# Fitting a nanobody to the loops of signal peptidase I

How does a binder grip a surface made mostly of loops? This site on signal peptidase I from Actinomycetes mixes nonpolar proline and leucine with exposed backbone and charged aspartate and arginine. A nanobody must cover the greasy parts without stranding polar groups that would otherwise face water. All structures and effects on binding described here are computed by a predictive model, not measured.

Target sequence: MRTLLALTAASACVLLWARRRLLMITVRGLSMTPAYHPGDRVLVRRVPPTRIRTGDVVVVEQPPPHWSTRQSNPEWVIKRVAATPGDPVPAGLADTQPDGLADAQPDGLADAQPDGTVPDGCLVVLGDNPDESYDSRHYGYIQADRLIALVVRRMHRAQA

Starting nanobody: QVQLQESGGGLVQAGGSLRLSCAVSGITVSSLFMYWYRQAPGKQRELVAIILDTGVIVYADSAKGRFTISRDNTKNTVYLQMDNLKPEDTAVYYCNANRGKGSYWGQGTQVTVSS

The two are predicted to dock like this:
């Protein structure tokens, strides 16, 4: 009796813990084609930023454009991690100026650090579809506190 | 001036293989994000495969397990190895390169897969 009750209670705690960390979201926009299409439903998991690896697909809170005249609710977007702290800044972004600094930083993204690496607490994120993506090509680093979740798997492919 | 030149297309039987090449001039391929697209008749151009300069590789669902993207820095060339080809893979294949906000396209190479 006590062993069965303990196993049942432990199972319930694990299920409640899992429900808190998991979320189902619907992909919008074209930034992550070919891997993800608009209307796809994806399972995501909350993870600490230190668990994120290059190549992972993540949900992040997109920084607002500097030209925004009003504070708006942050948009959640899906992107691929191109670099994590301590990684070299991707050569394809070496000339990128960070957001809101066009008049203050003539140097590229790699020149913001002495060794050309991604700073602690920062990520470089890219949409898989460059023609349709607003990402680190435009705003440079994204702060790790904007990380919402790791995409675990696509649960449903929307019909084209 | 940056130029991309695709080659290696042609006619092949279903189940066969082709290797596409994208020769890059005017810039080092290792400093680029490289992409393969295809466009079938009457359809929109679709992205097939990606190789980032960091070595991150992504495939469309239709390409996974059959296609392999690779880069040879000594030849300044990106490849798309296509195995187990199907008639639905028939399309014009384009390579595309990205650096910052710059985008460069090749002229395309025809791939035709007969049943």
């Amino acid at each position: 009796m006590r062993t069965l009750l303990a196993l049942t209670a432990a199972s319930a705690c694990v299920l409640l813990w899992a429900r808190r960390r998991l979320l189902m979201i619907t992909v919008r926009g074209l930034s992550m084609t070919p891997a993800y299409h608009p209307g796809d439903r994806v399972l995501v998991r909350r993870v600490p930023p230190t668990r994120i690896r290059t190549g992972d697909v993540v949900v992040v809170e997109q920084p607002p454009p500097h030209w925004s005249t009003r504070q708006s609710n942050p948009e959640w977007v899906i992107k691929r991690v191109a670099a994590t702290p301590g990684d070299p800044v991707p050569a394809g972004l070496a000339d990128t100026q960070p957001d809101g600094l066009a008049d203050a930083q003539p140097d590229g993204l790699a020149d913001a650090q002495p060794d050309g690496t991604v700073p602690d607490g920062c990520l470089v994120v890219l949409g898989d579809n460059p023609d349709e993506s607003y990402d680190s090509r435009h705003y440079g680093y994204i702060q790790a506190d904007r990380l919402i979740a790791l995409v675990v798997r696509r649960m449903h492919r929307a019909q084209a | 001036q940056v130029q991309l030149q695709e080659s290696g297309g042609g006619l092949v039987q279903a189940g066969g293989s082709l290797r596409l090449s994208c020769a890059v001039s005017g810039i080092t391929v290792s400093s680029l994000f490289m992409y393969w697209y295809r466009q079938a008749p009457g359809k929109q151009r679709e992205l097939v495969a990606i190789i980032l300069d960091t070595g991150v590789i992504v495939y469309a669902d239709s390409a996974k397990g059959r296609f392999t993207i690779s880069r040879d820095n000594t030849k300044n060339t990106v490849y798309l190895q296509m195995d187990n080809l199907k008639p639905e893979d028939t399309a014009v294949y384009y390579c595309n390169a990205n650096r910052g906000k710059g985008s460069y396209w090749g002229q395309g190479t025809q791939v035709t897969v007969s049943s």

Numbering runs sequentially along each chain, not by an antibody scheme. Swaps are always in the binder, whose variable loops are CDR1, CDR2 and CDR3. Each variant is compared with the parent, the best design so far.

## The rim and centre of the interface

What does T54M do in CDR2? The variant is predicted to bind more tightly and becomes the parent. The contacts do not explain why. Threonine lay against target P90, whereas the longer, nonpolar methionine finds no lasting partner. Binder D53 also loses its contact with target A91 and its hydrogen bond to the target G92 backbone.

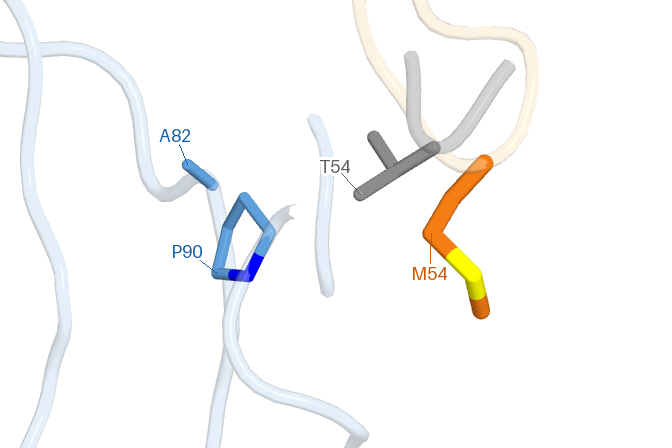
T54M near target A82 and P90, with the old side chain gray, the new one orange and target residues blue. These views use one predicted model apiece and draw its polar contacts as dashes; the text counts only contacts that most of the models share.

How does S30D+F33N fare in CDR1? It ranks far worse. Binder S30 only grazed target A91, but F33 rested against target P90, G92, L93 and L126. With both replaced, the model cannot place the binder reliably. A small amide seems a poor cover for that nonpolar patch, although the added negative charge may share the blame.

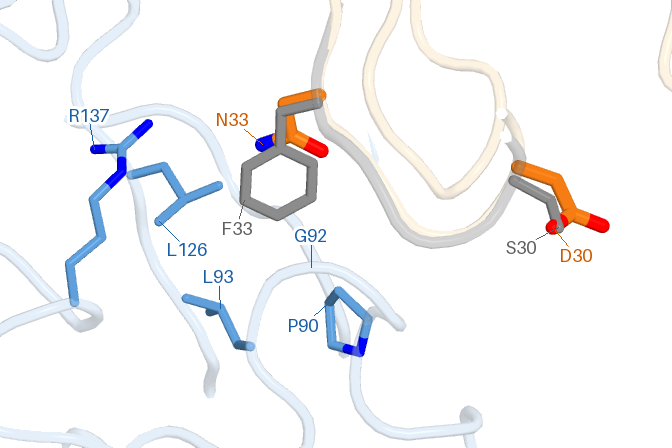
S30D+F33N laid onto the parent's pose, with target P90, G92, L93, L126 and R137.

Does K101R in CDR3 make a difference? It ranks about the same, so lysine stays. Both side chains are positive, and both form a salt bridge with target D99. Arginine adds contact with target H138, while binder L52 and D53 settle against target L126 and A91. Extra contacts evidently need not improve a design.

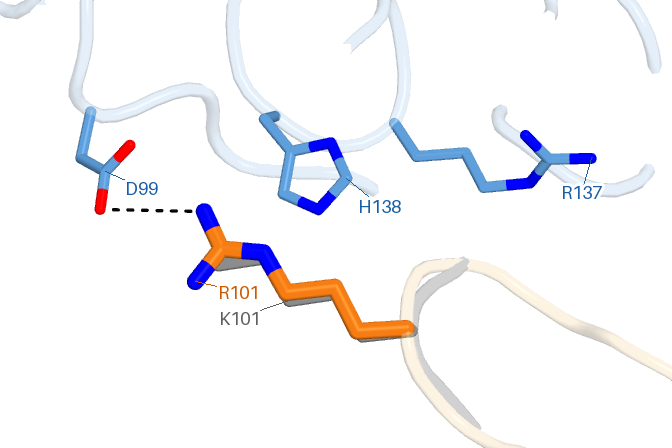
K101R with target D99, R137 and H138.

What follows from Y35F, which removes a hydroxyl in CDR1? The variant is expected to be a much weaker binder. Tyrosine sat against target P130 and hydrogen-bonded to target R137. Phenylalanine keeps the ring but cannot make that bond, and no dependable binding mode emerges. The hydroxyl probably helps fix the binder's position.

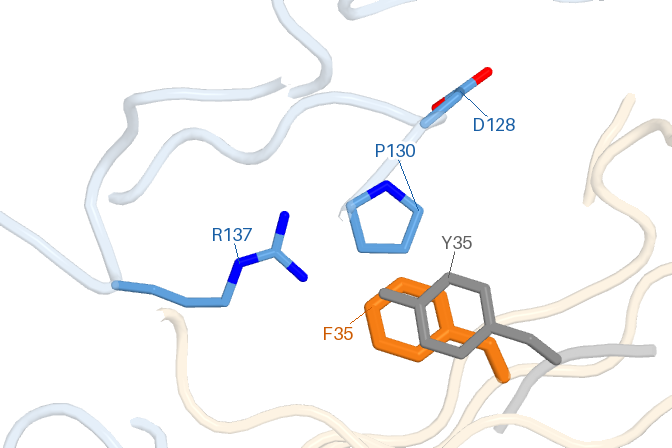
Y35F with target D128, P130 and R137.

## The binder loops facing target P90 to D95

What is the effect of G100D in CDR3? It ranks far worse, and its placement is uncertain. Binder G100 made a backbone-to-backbone hydrogen bond with target G92. Glycine allows a close approach and unusual backbone angles, so a side chain may disturb the fit. This one also brings negative charge near target D95.

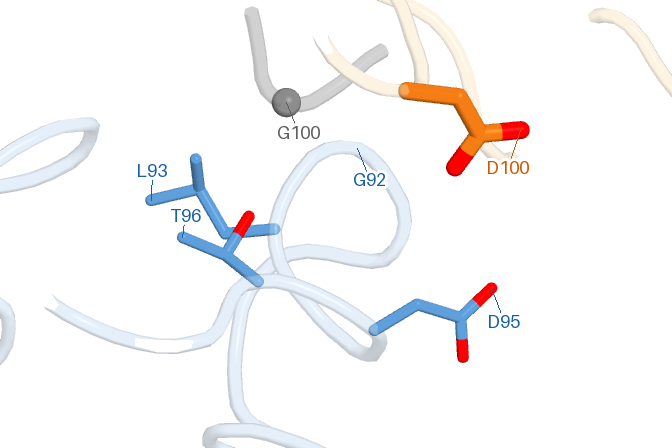
G100D laid onto the parent's pose, with target G92, L93, D95 and T96.

How does CDR2 respond to L52F+D53G? The variant is predicted to bind much more weakly, with no trustworthy pose. Binder L52 brushed target L126, while D53 contacted target P90 and hydrogen-bonded to the A91 backbone. The larger ring could crowd the interface, or glycine could loosen the loop. This pair cannot separate those possibilities.

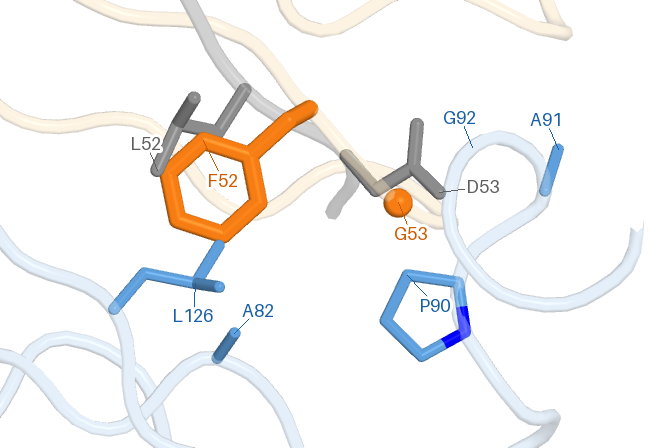
L52F+D53G with target A82, P90, A91, G92 and L126.

And F33L+R99G, in CDR1 and CDR3? This variant ranks far worse and does not dock convincingly. Leucine stays nonpolar but lacks the flat face that F33 offered to target P90 and L126. Glycine removes an arginine that lay against target G92, hydrogen-bonded to the A91 backbone and formed a salt bridge with D95. Either loss could matter.

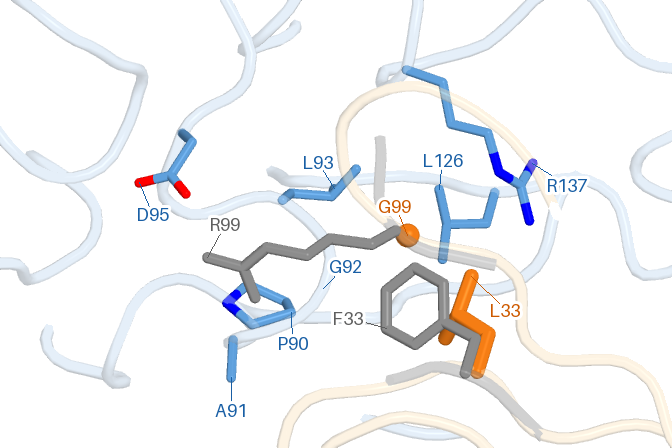
F33L+R99G laid onto the parent's pose, with target P90, A91, G92, L93, D95, L126 and R137.

What happens with F33H alone? A much weaker binder is expected, and the model finds no reliable arrangement. Histidine is still aromatic, but it is smaller and carries nitrogens that want hydrogen-bond partners, which the side chains of target P90, L93 and L126 cannot supply. This single swap shows that position 33 is sensitive in its own right.

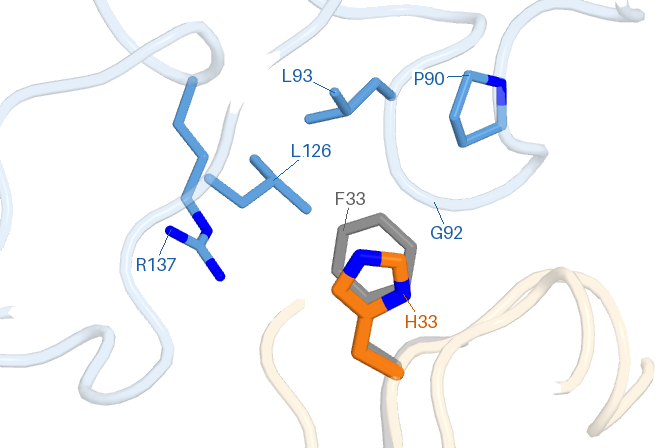
F33H laid onto the parent's pose, with target P90, G92, L93, L126 and R137.

Where does G100S leave the design? It ranks worse. Serine keeps the backbone bond to target G92, hydrogen-bonds to target D95 and T96, and nestles against T96. Binder L52 gains contact with target L126, and N98 bonds to target R137. However, binder R99 loses its bond to the target A91 backbone, and K101 loses its salt bridge to target D99. Even a small side chain seems to rearrange CDR3 at a net cost.

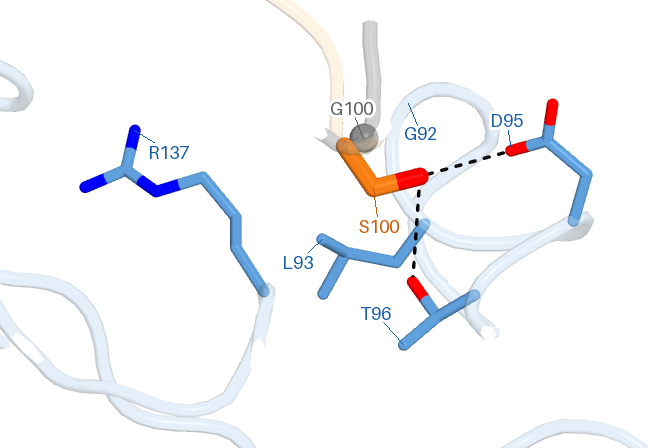
G100S with target G92, L93, D95, T96 and R137.

How does the longer side chain of G100E compare? Binding is predicted to be much weaker than the parent's. Where glycine bonded to the target G92 backbone, no well-defined complex remains. Both acids fare worse than serine, which suggests that any side chain is a burden here and that extra bulk or negative charge near target D95 compounds it.

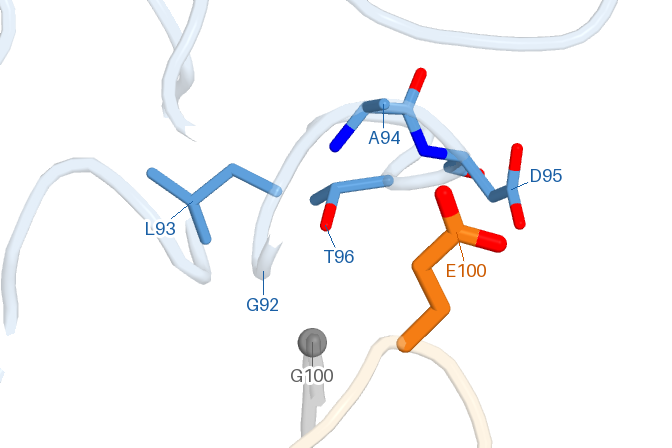
G100E laid onto the parent's pose, with target G92, L93, A94, D95 and T96.

## The flanks and the face of the binder's sheet

What comes of S31D+Y59M, in CDR1 and CDR2? It ranks far worse, with an unresolved pose. Binder S31 only skimmed target A91 and G92, and Y59 hardly reached target P34, so lost contacts explain little. Aspartate might sit poorly beside the target's backbone carbonyls, or tyrosine might support the binder's own structure.

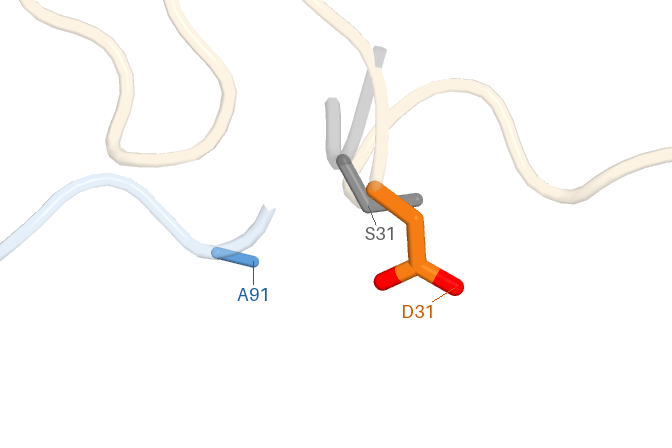
S31D with target A91.

What about V58L, which adds one carbon in CDR2? The variant is expected to be a far weaker binder and cannot be positioned with confidence. Valine fitted against target R80 and D128. Leucine is also nonpolar but branches farther from the backbone, so the likely problem is shape: it may push into those residues or support the binder's strand less well.

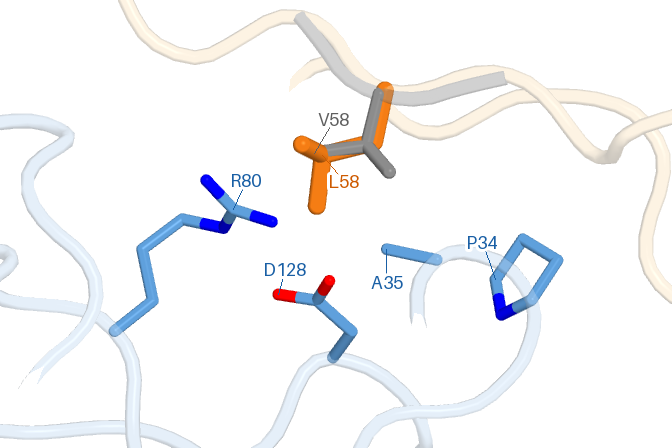
V58L laid onto the parent's pose, with target P34, A35, R80 and D128.

How does S31F+R99N rank, with swaps in CDR1 and CDR3? Far worse, and the model settles on no clear complex. A bulky ring replaces the serine at the edge of target A91 and G92. Asparagine is neutral and much shorter than arginine, so it cannot keep the salt bridge to target D95 and may cover less of the loop. Neither swap is tested alone.

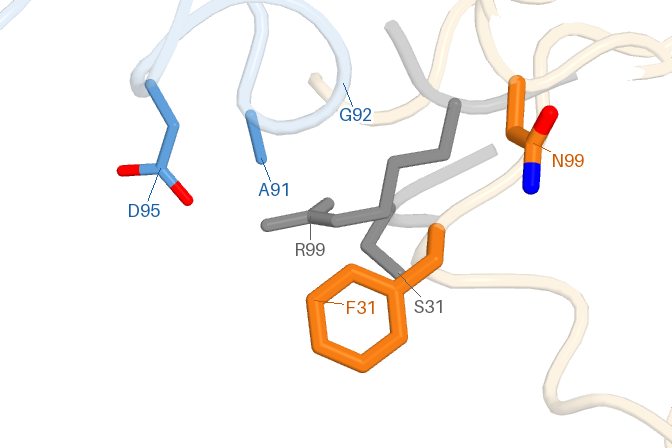
S31F+R99N with target A91, G92 and D95.

What does an added hydroxyl do in F33Y? The variant is predicted to bind much more weakly, and its pose is unreliable. The ring that met target P90, G92, L93 and L126 is retained, so the hydroxyl presumably lacks room or a partner. Together with histidine, this points to a snug site that prefers a wholly nonpolar ring.

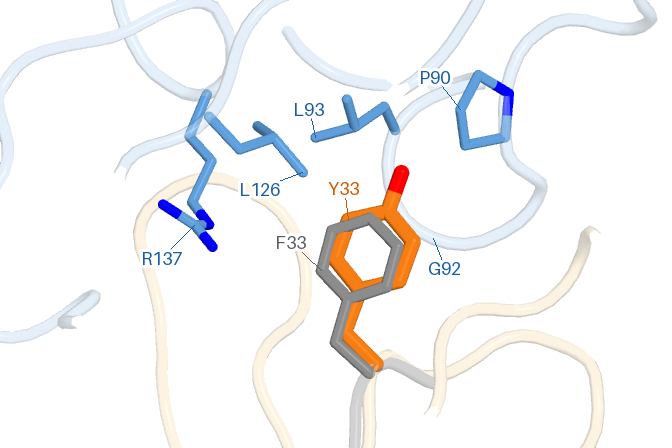
F33Y with target P90, G92, L93, L126 and R137.

Does trimming a carbon with I50V matter in CDR2? Predicted binding is essentially unchanged, and isoleucine is kept. Isoleucine leaned on target D128, which valine only just reaches, while binder L47 in the framework picks up contact with target N129. The gain may offset the loss, or the extra carbon may contribute little.

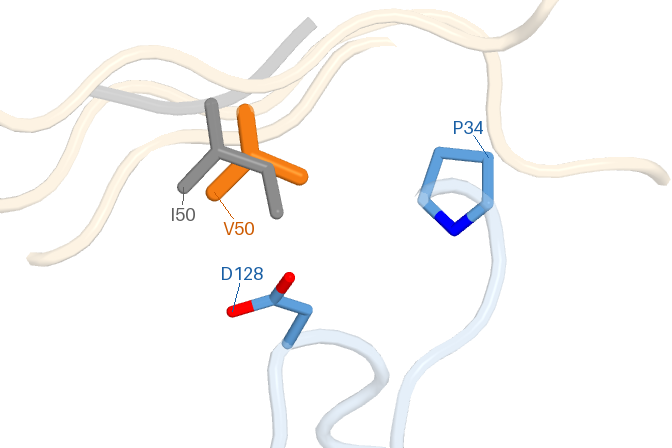
I50V with target P34 and D128.

What is the result of Y35A+N98A, in CDR1 and CDR3? It ranks far worse, leaving the binding mode in doubt. Alanine removes both the Y35 ring on target P130 and its bond to target R137, whereas binder N98 had only a faint contact with P130. Given Y35F, losing tyrosine is probably enough to explain this, and the role of N98 stays open.

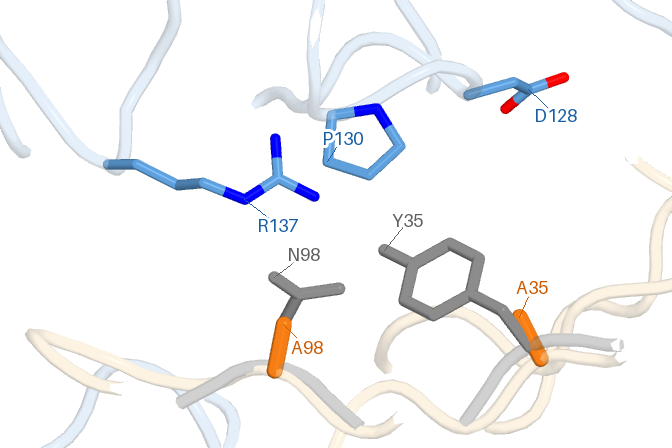
Y35A+N98A laid onto the parent's pose, with target D128, P130 and R137.

## Around target A91 and G92

What happens when S31F+Y59M combines two earlier swaps? The variant is expected to be a weaker binder. Phenylalanine, like serine, merely grazes target A91 and G92. Methionine loses the marginal contact with target P34, and binder R99 comes away from target G92. The setback is milder than with S31D+Y59M, so phenylalanine appears better tolerated than aspartate at position 31 in this background. It is also milder than with S31F+R99N, which casts suspicion on R99N.

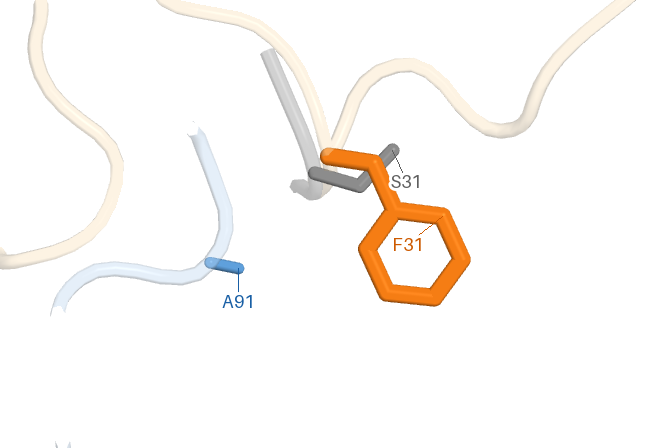
S31F with target A91.

What does D53S+R99Y do across CDR2 and CDR3? The variant is predicted to bind much more tightly and becomes the parent. Serine gives up aspartate's bond to the target A91 backbone and scarcely meets P90. Tyrosine gives up arginine's bonds to target A91 and D95, and instead lies against A91 and G92.

The binder also shifts. Its S31 gains a backbone-to-backbone hydrogen bond with target A91, and its F33 and L52 reach target A82. Meanwhile, F33 leaves target G92 and L93, and V58 leaves target D128. A flat ring may suit this loop of small residues, and removing aspartate may ease the approach to its backbone, but neither swap can claim the gain alone. The arginine's salt bridge is evidently dispensable in this arrangement.

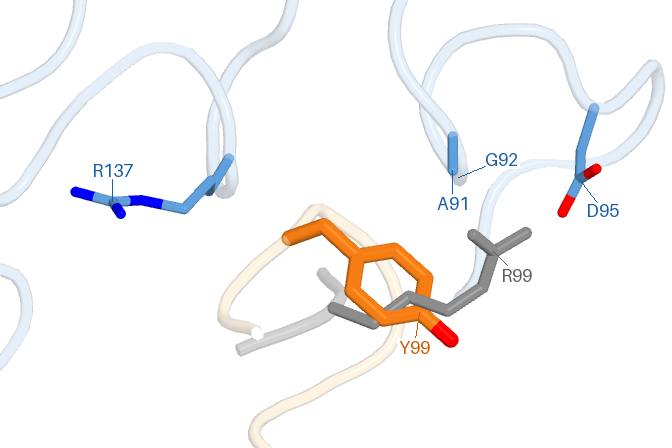
R99Y with target A91, G92, D95 and R137.

## The assembled interface

The best design overall is T54M+D53S+R99Y, which ranks far better than the start and has a confidently predicted interface.

Final nanobody: QVQLQESGGGLVQAGGSLRLSCAVSGITVSSLFMYWYRQAPGKQRELVAIILSMGVIVYADSAKGRFTISRDNTKNTVYLQMDNLKPEDTAVYYCNANYGKGSYWGQGTQVTVSS

In this pose, binder M54 has found partners in target T54, D87 and P88, and binder V56 rests on target T54 and G55. Binder K101 touches target G92 and now supplies the salt bridge to D95. In the framework, L47 meets target P34 and D61 pairs with target R157.

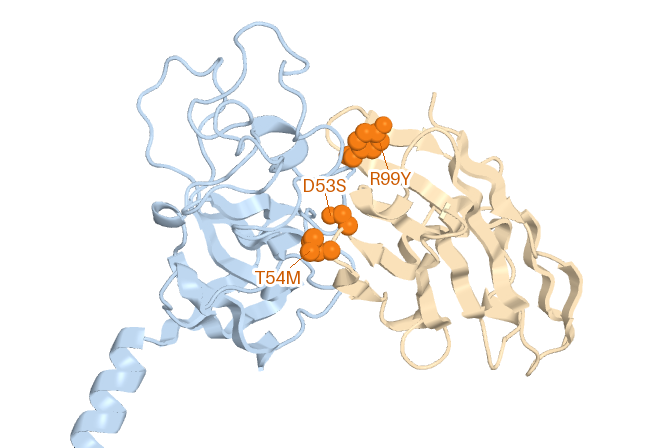
The final complex, with the target pale blue, the binder pale orange and side chains that differ from the start as orange spheres.

## What this target wants from a binder

The predictions favor two distinct aromatic residues at the centre: phenylalanine at binder position 33 against target A82, P90, L126 and R137, and tyrosine at 35 to cover target P130 and hydrogen-bond to R137. They also favor glycine at 100 and a compact valine at 58, beside target R80. Methionine at 54 helps, as does serine at 53 paired with tyrosine at 99, whose ring covers target A91 and G92.

There is some modelled freedom in the parent tested, with isoleucine or valine at 50 and lysine or arginine at 101. The predictions argue against polar rings at 33, removing the hydroxyl at 35, leucine at 58, and side chains at 100, especially acidic ones.